# Mutating a minibinder against a Tautomerase/MIF protein

The target was a Tautomerase/MIF protein from Mytilinidiaceae.

Target sequence: MANPQSHISARSFEPTPRLLASALATGPAVETAKAIRPAYIPIHIDFRAVEQDYDEFCKQNQKLLQETLGRPAIILHKYTLLLQSGIFRLDSRTVMVGAVVLHKTDDLNSVIEGESGKKDLVWGEVGMVHFIPGNSSITSVGKGSVVCFIVFYGNVP

Starting binder: MSKYPKVKVKDEDGQPYDRYELEEGIILLIAEDSNLVIPEFPGGLKIEYNLTDEQLEEIKNYL

The predicted pose of the binder on its target:
């Protein structure tokens, strides 16, 4: 009948106090990386504290995570990415991503475009966690940017 | 000379890209015929960006 993936929608959550603190602590490193690298070159900075606190956030919100995924999943990759105006496309191997805001400026408006249509993506404050379905894209407009720690979830082999 | 050596490659459909090897094992593919930029991370995950002309120029100037 209906494809289960066609019902996955983006959801956003406030951070735990720990995740907020570790996300805020990345600020100086993110600023340094942005000053020496152009947009869309991946930023690879060791954010172990953010990774650990994201894992704890997921444990505290495991029911919601499972409902959003709708199936068992594995973690494919973890990256720090800078997003600016343009299109960020999630490939077909990705069921969902969890994106933690580490740094942002004003003047960036983002829309998630997928099979179920368009949905505004409000990045929110540093530490916010966004679950974004796979098989979709994020179109952003404006002069601003957002930097996220992003965990990619894929199907169990 | 540029910071990152460029190698010309083609995908399975024959589409041409400039390929750059960046730090940390990251591969960057920049399409010749469009504004498509594809970083590939260690482990083989690829992400596709459709950039504006301004963004593409910025990346090309960095490389």
């Amino acid at each position: 009948m209906a494809n289960p993936q066609s019902h996955i929608s983006a959801r956003s959550f406030e951070p735990t106090p720990r995740l907020l603190a570790s996300a805020l602590a990345t600020g100086p490193a993110v600023e340094t990386a942005k000053a020496i690298r152009p947009a869309y070159i991946p930023i690879h900075i060791d954010f172990r504290a953010v990774e650990q606190d994201y894992d704890e956030f997921c444990k505290q919100n495991q029911k919601l995570l499972q409902e959003t995924l709708g199936r068992p999943a594995i973690i494919l990759h973890k990256y720090t990415l800078l997003l600016q105006s343009g299109i960020f496309r999630l490939d077909s191997r990705t069921v969902m991503v969890g994106a933690v805001v580490l740094h942002k400026t004003d003047d960036l408006n983002s829309v998630i475009e997928g099979e179920s249509g368009k949905k505004d993506l409000v990045w929110g404050e540093v530490g916010m966690v966004h679950f974004i379905p796979g098989n979709s894209s994020i179109t952003s407009v404006g002069k601003g940017s957002v930097v996220c720690f992003i965990v990619f979830y894929g199907n169990v082999p | 000379m540029s910071k990152y050596p460029k190698v010309k490659v083609k995908d399975e459909d024959g589409q041409p890209y400039d390929r750059y090897e960046l730090e940390e094992g990251i591969i960057l593919l920049i399409a010749e015929d469009s504004n498509l930029v594809i970083p590939e991370f260690p482990g083989g995950l690829k992400i596709e960006y459709n950039l504006t002309d301004e963004q593409l120029e910025e990346i090309k100037n960095y490389l």

All structures and binding effects here were model predictions, and experiments might show otherwise.

## 1. G43Q

Against the target, G43Q was predicted to perform better than the starting design. The binder's loop residue Gly43 had only grazed target His77. Gln43 packed against target Leu76, His77, Tyr79 and Phe152, hydrogen-bonded to Tyr79 and made a backbone hydrogen bond to Thr94. It apparently filled unused space, and this mutant became the template.

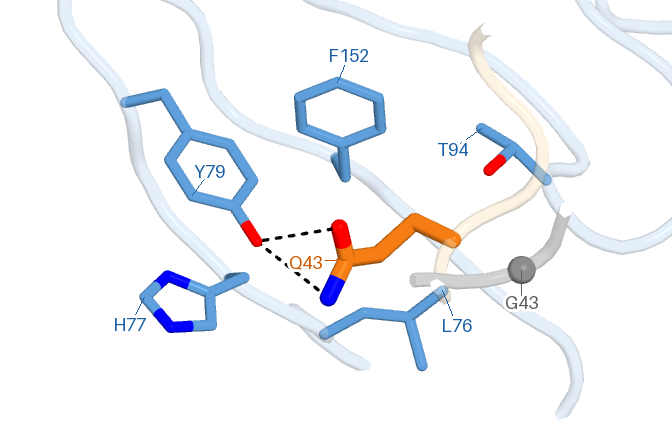
G43Q near target Leu76, His77, Tyr79, Thr94 and Phe152, with the old side chain gray, the new one orange and target residues blue. In every panel, a dashed line is a polar contact in that particular model; a bond that most other predictions lack is treated as absent in the text.

## 2. P42Y and K46D

The P42Y/K46D mutant's predicted engagement with the target faded. Binder position 42 made only glancing contact with either side chain. Lys46 had paired backbones with target Arg89, whereas Asp46 formed a salt bridge to target Arg93 but sat near the like-charged Asp91. The pose also shifted, so neither mutation could be blamed alone.

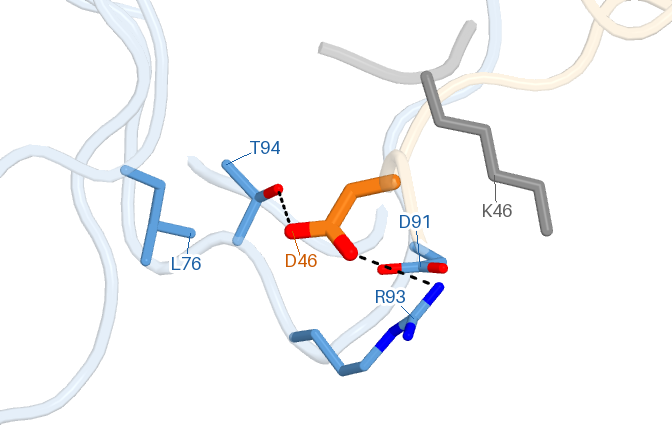
K46D near target Leu76, Asp91, Arg93 and Thr94.

## 3. L45V

The predicted effect of L45V on affinity was detrimental. Leu45, in the binder's fifth strand, had packed against target Phe88, Leu90 and Phe152. The mutant could not be placed reliably; in this template, the shorter valine may have filled that hydrophobic patch less well.

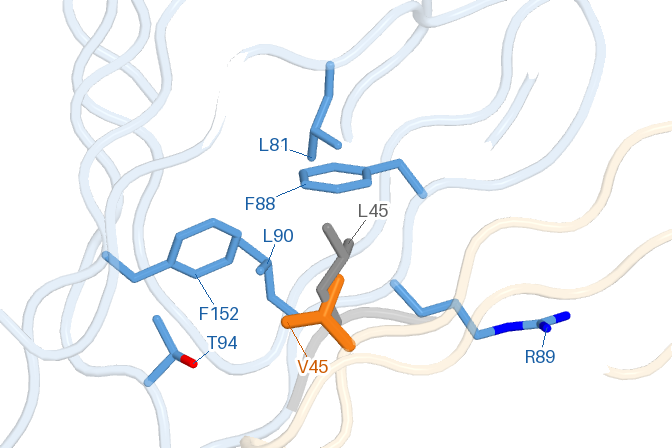
L45V near target Leu81, Phe88, Arg89, Leu90, Thr94 and Phe152.

## 4. E48N and Q55M

With E48N and Q55M, the binder was predicted to bind far more weakly than the template. Its strand residue Glu48 had paired backbones with target Ile87 and formed a salt bridge to Arg89, while helical Gln55 had rested on target Tyr40. No dependable pose emerged. Losing the negative charge was a plausible cause, but was not tested alone.

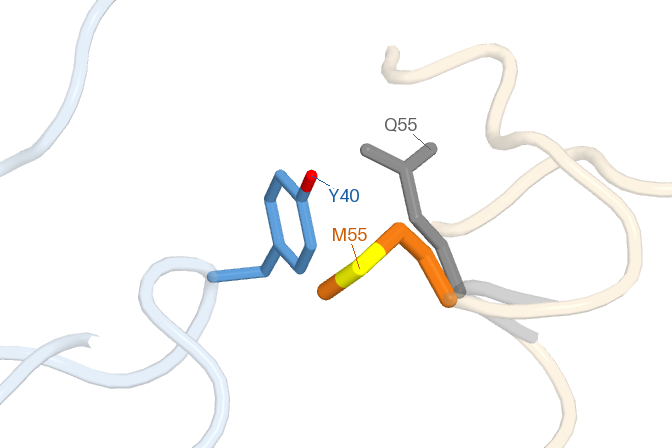
Q55M beside target Tyr40, overlaid on the earlier pose.

## 5. Y49I and I59L

The Y49I/I59L mutant performed worse than the template in the prediction. Binder Tyr49 had touched target Tyr40, Gln84 and Phe88 and hydrogen-bonded to the Leu82 backbone. Helical Ile59 had lain against target Pro38 and Tyr40. Isoleucine could not supply tyrosine's side-chain hydrogen bond, but with two mutations and an uncertain pose, the cause stayed open.

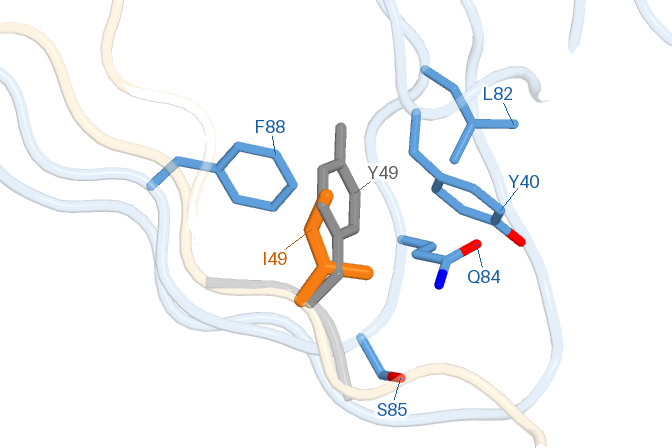
Y49I near target Tyr40, Leu82, Gln84, Ser85 and Phe88, overlaid on the earlier pose.

## 6. Y49R

Y49R's modelled engagement with the target intensified. Replacing the strand tyrosine, Arg49 packed against target Gln84 and Gly86 and hydrogen-bonded to Gln84 and the Ser85 backbone. A long hydrogen-bond donor seemed to suit this polar loop. Binder Pro39 also gained contact with target Tyr40, and the mutant became the template.

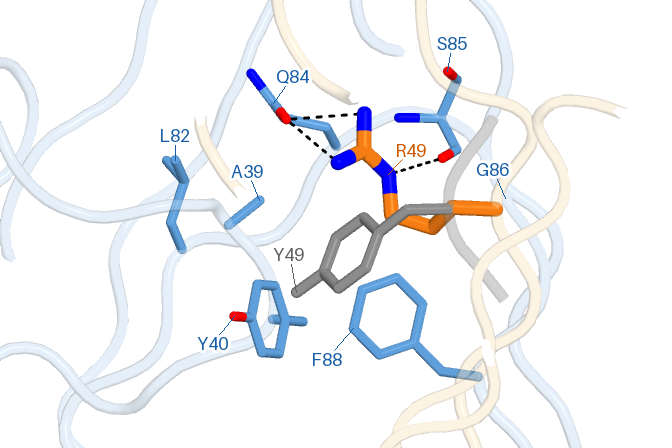
Y49R near target Ala39, Tyr40, Leu82, Gln84, Ser85, Gly86 and Phe88.

## 7. E24F and L63A

The computed effect of E24F and L63A on affinity was strongly detrimental. The binder's loop residue Glu24 had hydrogen-bonded to target His77 and touched Tyr79. Phe24 lay against target Pro42, His44 and Tyr79 without that bond, and two contacts lapsed at binder Pro39 and Arg49. Position 63 had no lasting target contact either way, which pointed toward E24F without isolating it.

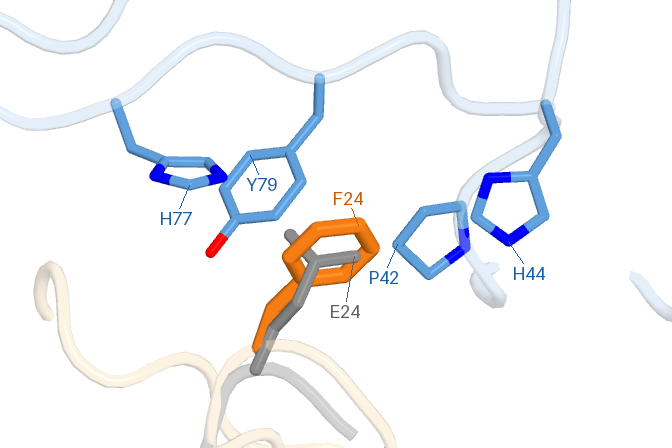
E24F near target Pro42, His44, His77 and Tyr79.

## 8. P39A and K46S

Carrying P39A and K46S, the binder was expected to bind more strongly, and it became the template. Both strand positions kept their roles: Ala39 touched target Tyr40, and Ser46 paired backbones with target Arg89. Nearby, binder Val37 gained packing and a backbone hydrogen bond with Tyr40. Removing proline may have relaxed the strand, or removing lysine may have eased repulsion from Arg89.

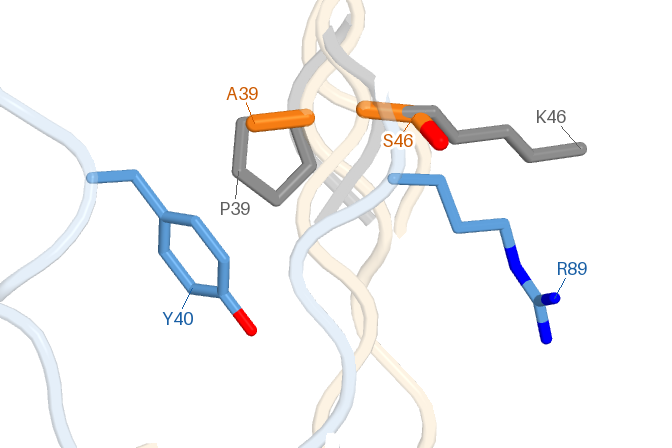
P39A and K46S with target Tyr40 and Arg89.

## 9. E24R

Against the target, E24R was predicted to perform far worse than the template. Binder Glu24 had hydrogen-bonded to target His44 and His77. Arg24 kept contact with target Tyr79 but bonded to the Lys78 backbone instead, and binder Val37 lost its bond to Tyr40. The histidines appeared to prefer an acidic partner.

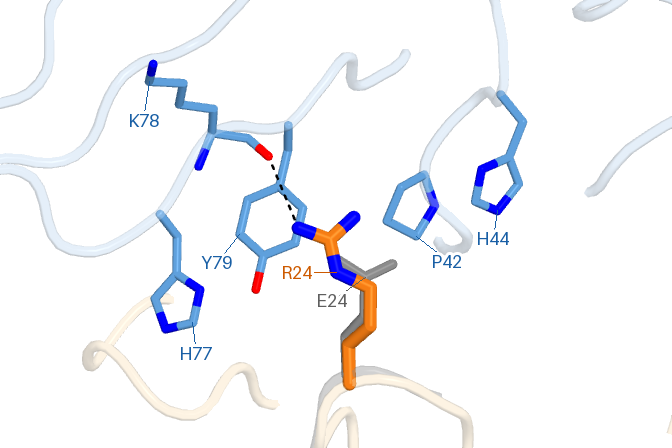
E24R near target Pro42, His44, His77, Lys78 and Tyr79.

## 10. E24K

E24K's predicted engagement with the target faded sharply. Binder Lys24 merely brushed target Tyr79, and both histidine bonds and the Val37 bond were lost. Like phenylalanine and arginine, lysine lacked glutamate's hydrogen-bond acceptors, which could explain all three results.

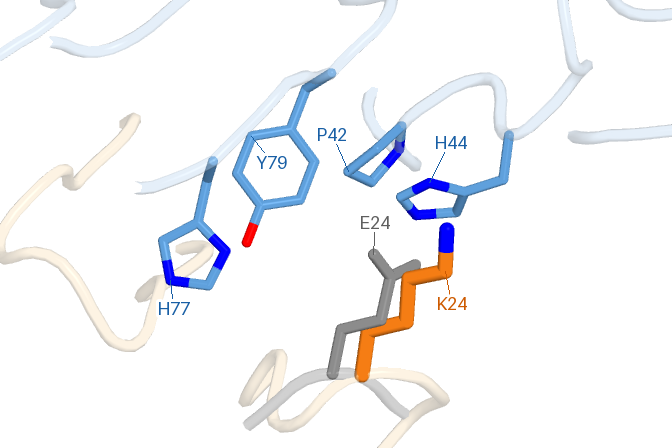
E24K near target Pro42, His44, His77 and Tyr79.

## 11. Q43G and Y62F

The expected effect of Q43G and Y62F on affinity was strongly detrimental. Binder Gly43 gave up glutamine's packing and kept only backbone bonds to target Thr94. Helical Phe62 still touched target Pro38 and Ile41, but lacked tyrosine's bond to Arg37. Binder Glu24 and Val37 each lost a hydrogen bond too. The first mutant suggested that Q43G explained at least part of the decline.

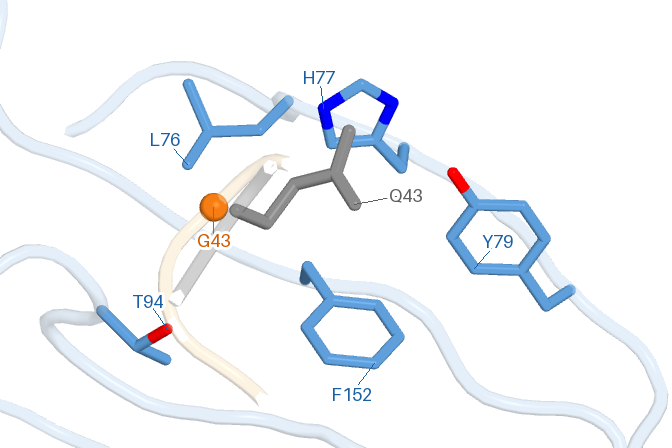
Q43G near target Leu76, His77, Tyr79, Thr94 and Phe152.

## 12. I59R

With I59R, the binder was computed to bind about as strongly as the template, which was retained. Arg59 packed against target Pro38 and Tyr40 as isoleucine had, presumably through its aliphatic stem. Binder Leu22 gained contact with target Ile41, while Val37 lost its bond to Tyr40.

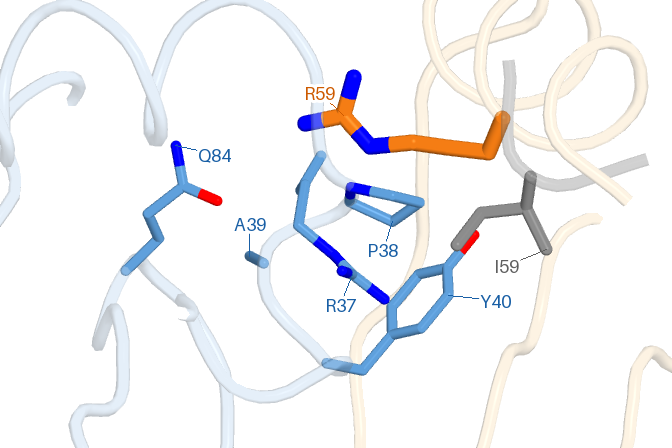
I59R near target Arg37, Pro38, Ala39, Tyr40 and Gln84.

## 13. Q43I and L51N

The Q43I/L51N mutant was predicted to outperform the template, and replaced it. Binder Ile43 lost glutamine's hydrogen bonds but still packed against target His77, Tyr79 and Phe152. In a binder loop, Asn51 hydrogen-bonded to target Tyr40, which leucine had only skimmed. Binder Phe41 gained contact with target Pro42, although Glu24 lost its His77 bond and Val37 its Tyr40 bond. Either mutation could have supplied the gain.

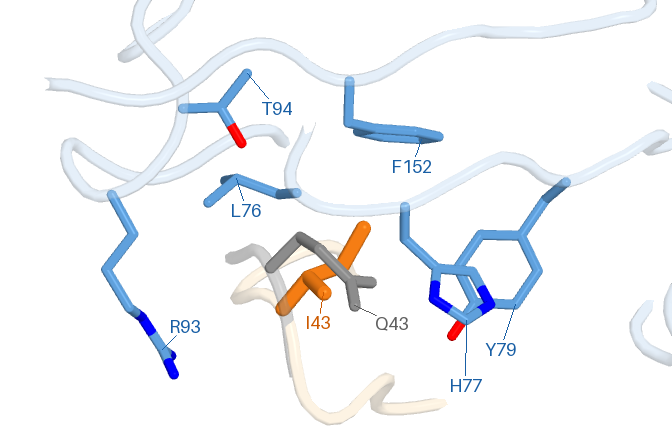
Q43I near target Leu76, His77, Tyr79, Arg93, Thr94 and Phe152.

## 14. F41Y and I43G

Modelled engagement remained about steady with F41Y and I43G, and the template stood. In the binder's fourth strand, Tyr41 kept phenylalanine's contacts with target Pro42, Tyr79 and Leu81 and added a hydrogen bond to the Tyr40 backbone. Gly43 traded isoleucine's packing for a backbone bond to target Thr94, so gains and losses may have cancelled.

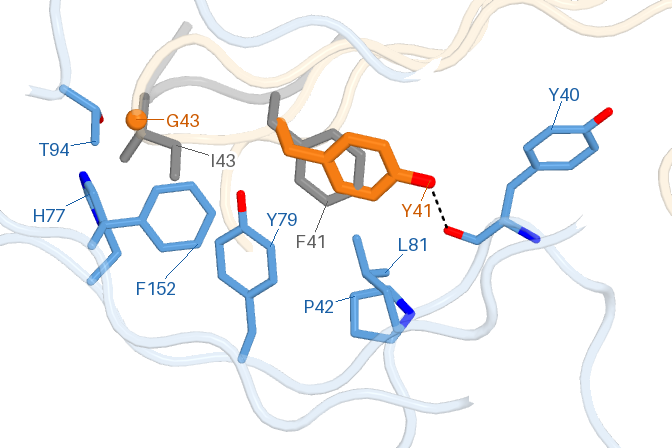
F41Y and I43G near target Tyr40, Pro42, His77, Tyr79, Leu81, Thr94 and Phe152.

## 15. I43G

The predicted effect of I43G alone on affinity was detrimental. Binder Gly43 again bonded to target Thr94 but no longer packed against His77, Tyr79 and Phe152. Comparison with the previous mutant suggested that F41Y had offset this loss, perhaps through its hydroxyl.

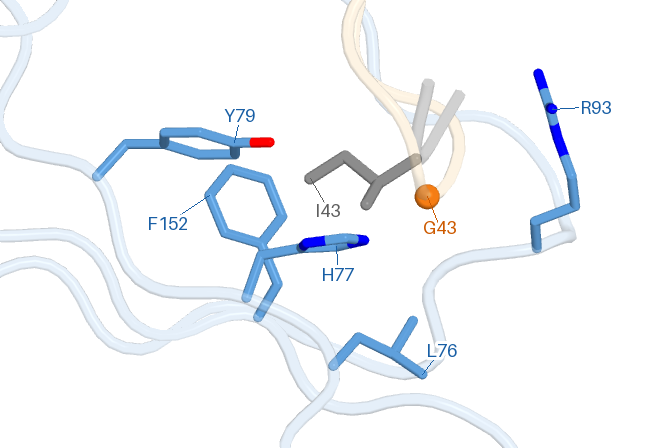
I43G near target Leu76, His77, Tyr79, Arg93 and Phe152.

## 16. L45V and I59L

With L45V and I59L, the binder was expected to bind about as strongly as the template, which stayed unchanged. Val45 kept leucine's contacts with target Phe88 and Phe152 and added Leu90, while Leu59 still touched target Pro38 and Tyr40. The contacts did not explain why valine was tolerated here but not earlier.

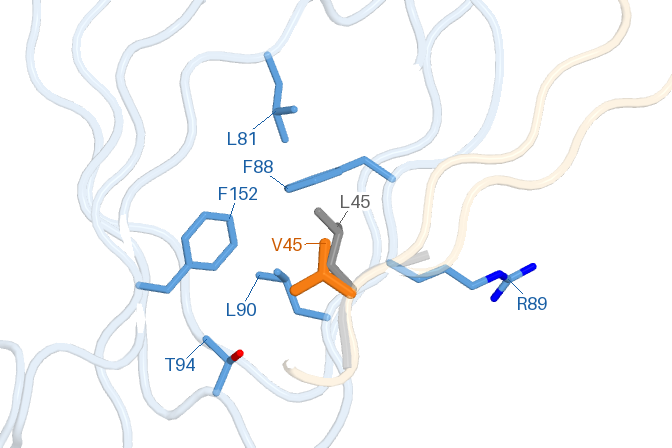
L45V near target Leu81, Phe88, Arg89, Leu90, Thr94 and Phe152.

## 17. G44R

Against the target, G44R was predicted to perform far worse than the template. Gly44, in the binder's fifth strand, had paired backbones with target Asp91. The mutant had no trustworthy pose. Arginine may have crowded the pairing or been repelled by target Arg93.

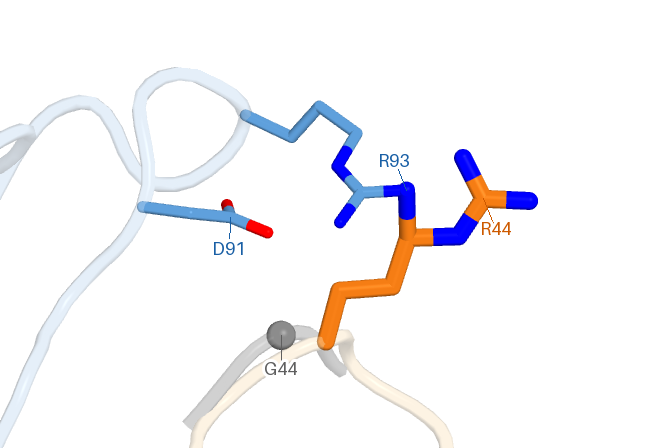
G44R near target Asp91 and Arg93.

## What the predictions favored

The best design was mutant 13, carrying P39A, G43I, K46S, Y49R and L51N. It had a confidently modelled interface and was predicted to bind far better than the start.

Final binder: MSKYPKVKVKDEDGQPYDRYELEEGIILLIAEDSNLVIAEFPIGLSIERNNTDEQLEEIKNYL

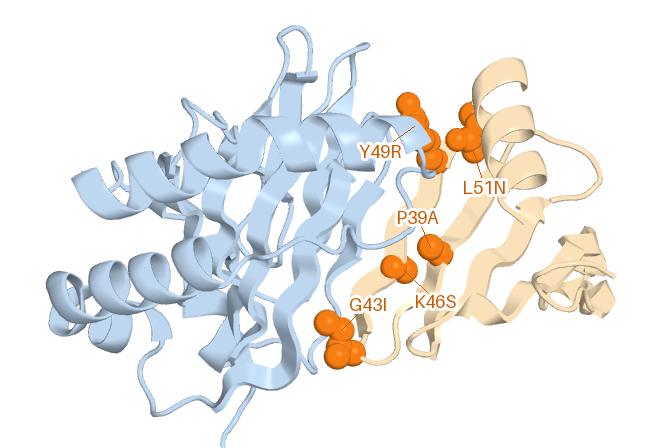
The final complex, with the target pale blue, the binder pale orange and side chains differing from the start as orange spheres.

The predictions favored a binder strand pairing with target Ile87, Arg89 and Asp91 through Glu48, Ser46 and Gly44, with Glu48 also forming a salt bridge to Arg89. Beside it, they favored an aromatic residue at binder position 41, isoleucine or glutamine at 43, and leucine at 45, covering target Tyr79, Leu81, Phe88 and Phe152.

Target Tyr40 was a hub, packed by binder Leu28, Val37, Ala39, Ile47 and Ile59 and hydrogen-bonded by Asn51; position 59 tolerated substitution. Polar contacts were best served by binder Glu24 at target His44 and by Arg49 at the target's Gln84–Gly86 loop.

The predictions argued against basic residues at binder position 24, arginine at 44 and uncompensated glycine at 43. Phenylalanine at 24 and loss of the acid at 48 also looked costly, though each was tested only alongside another mutation.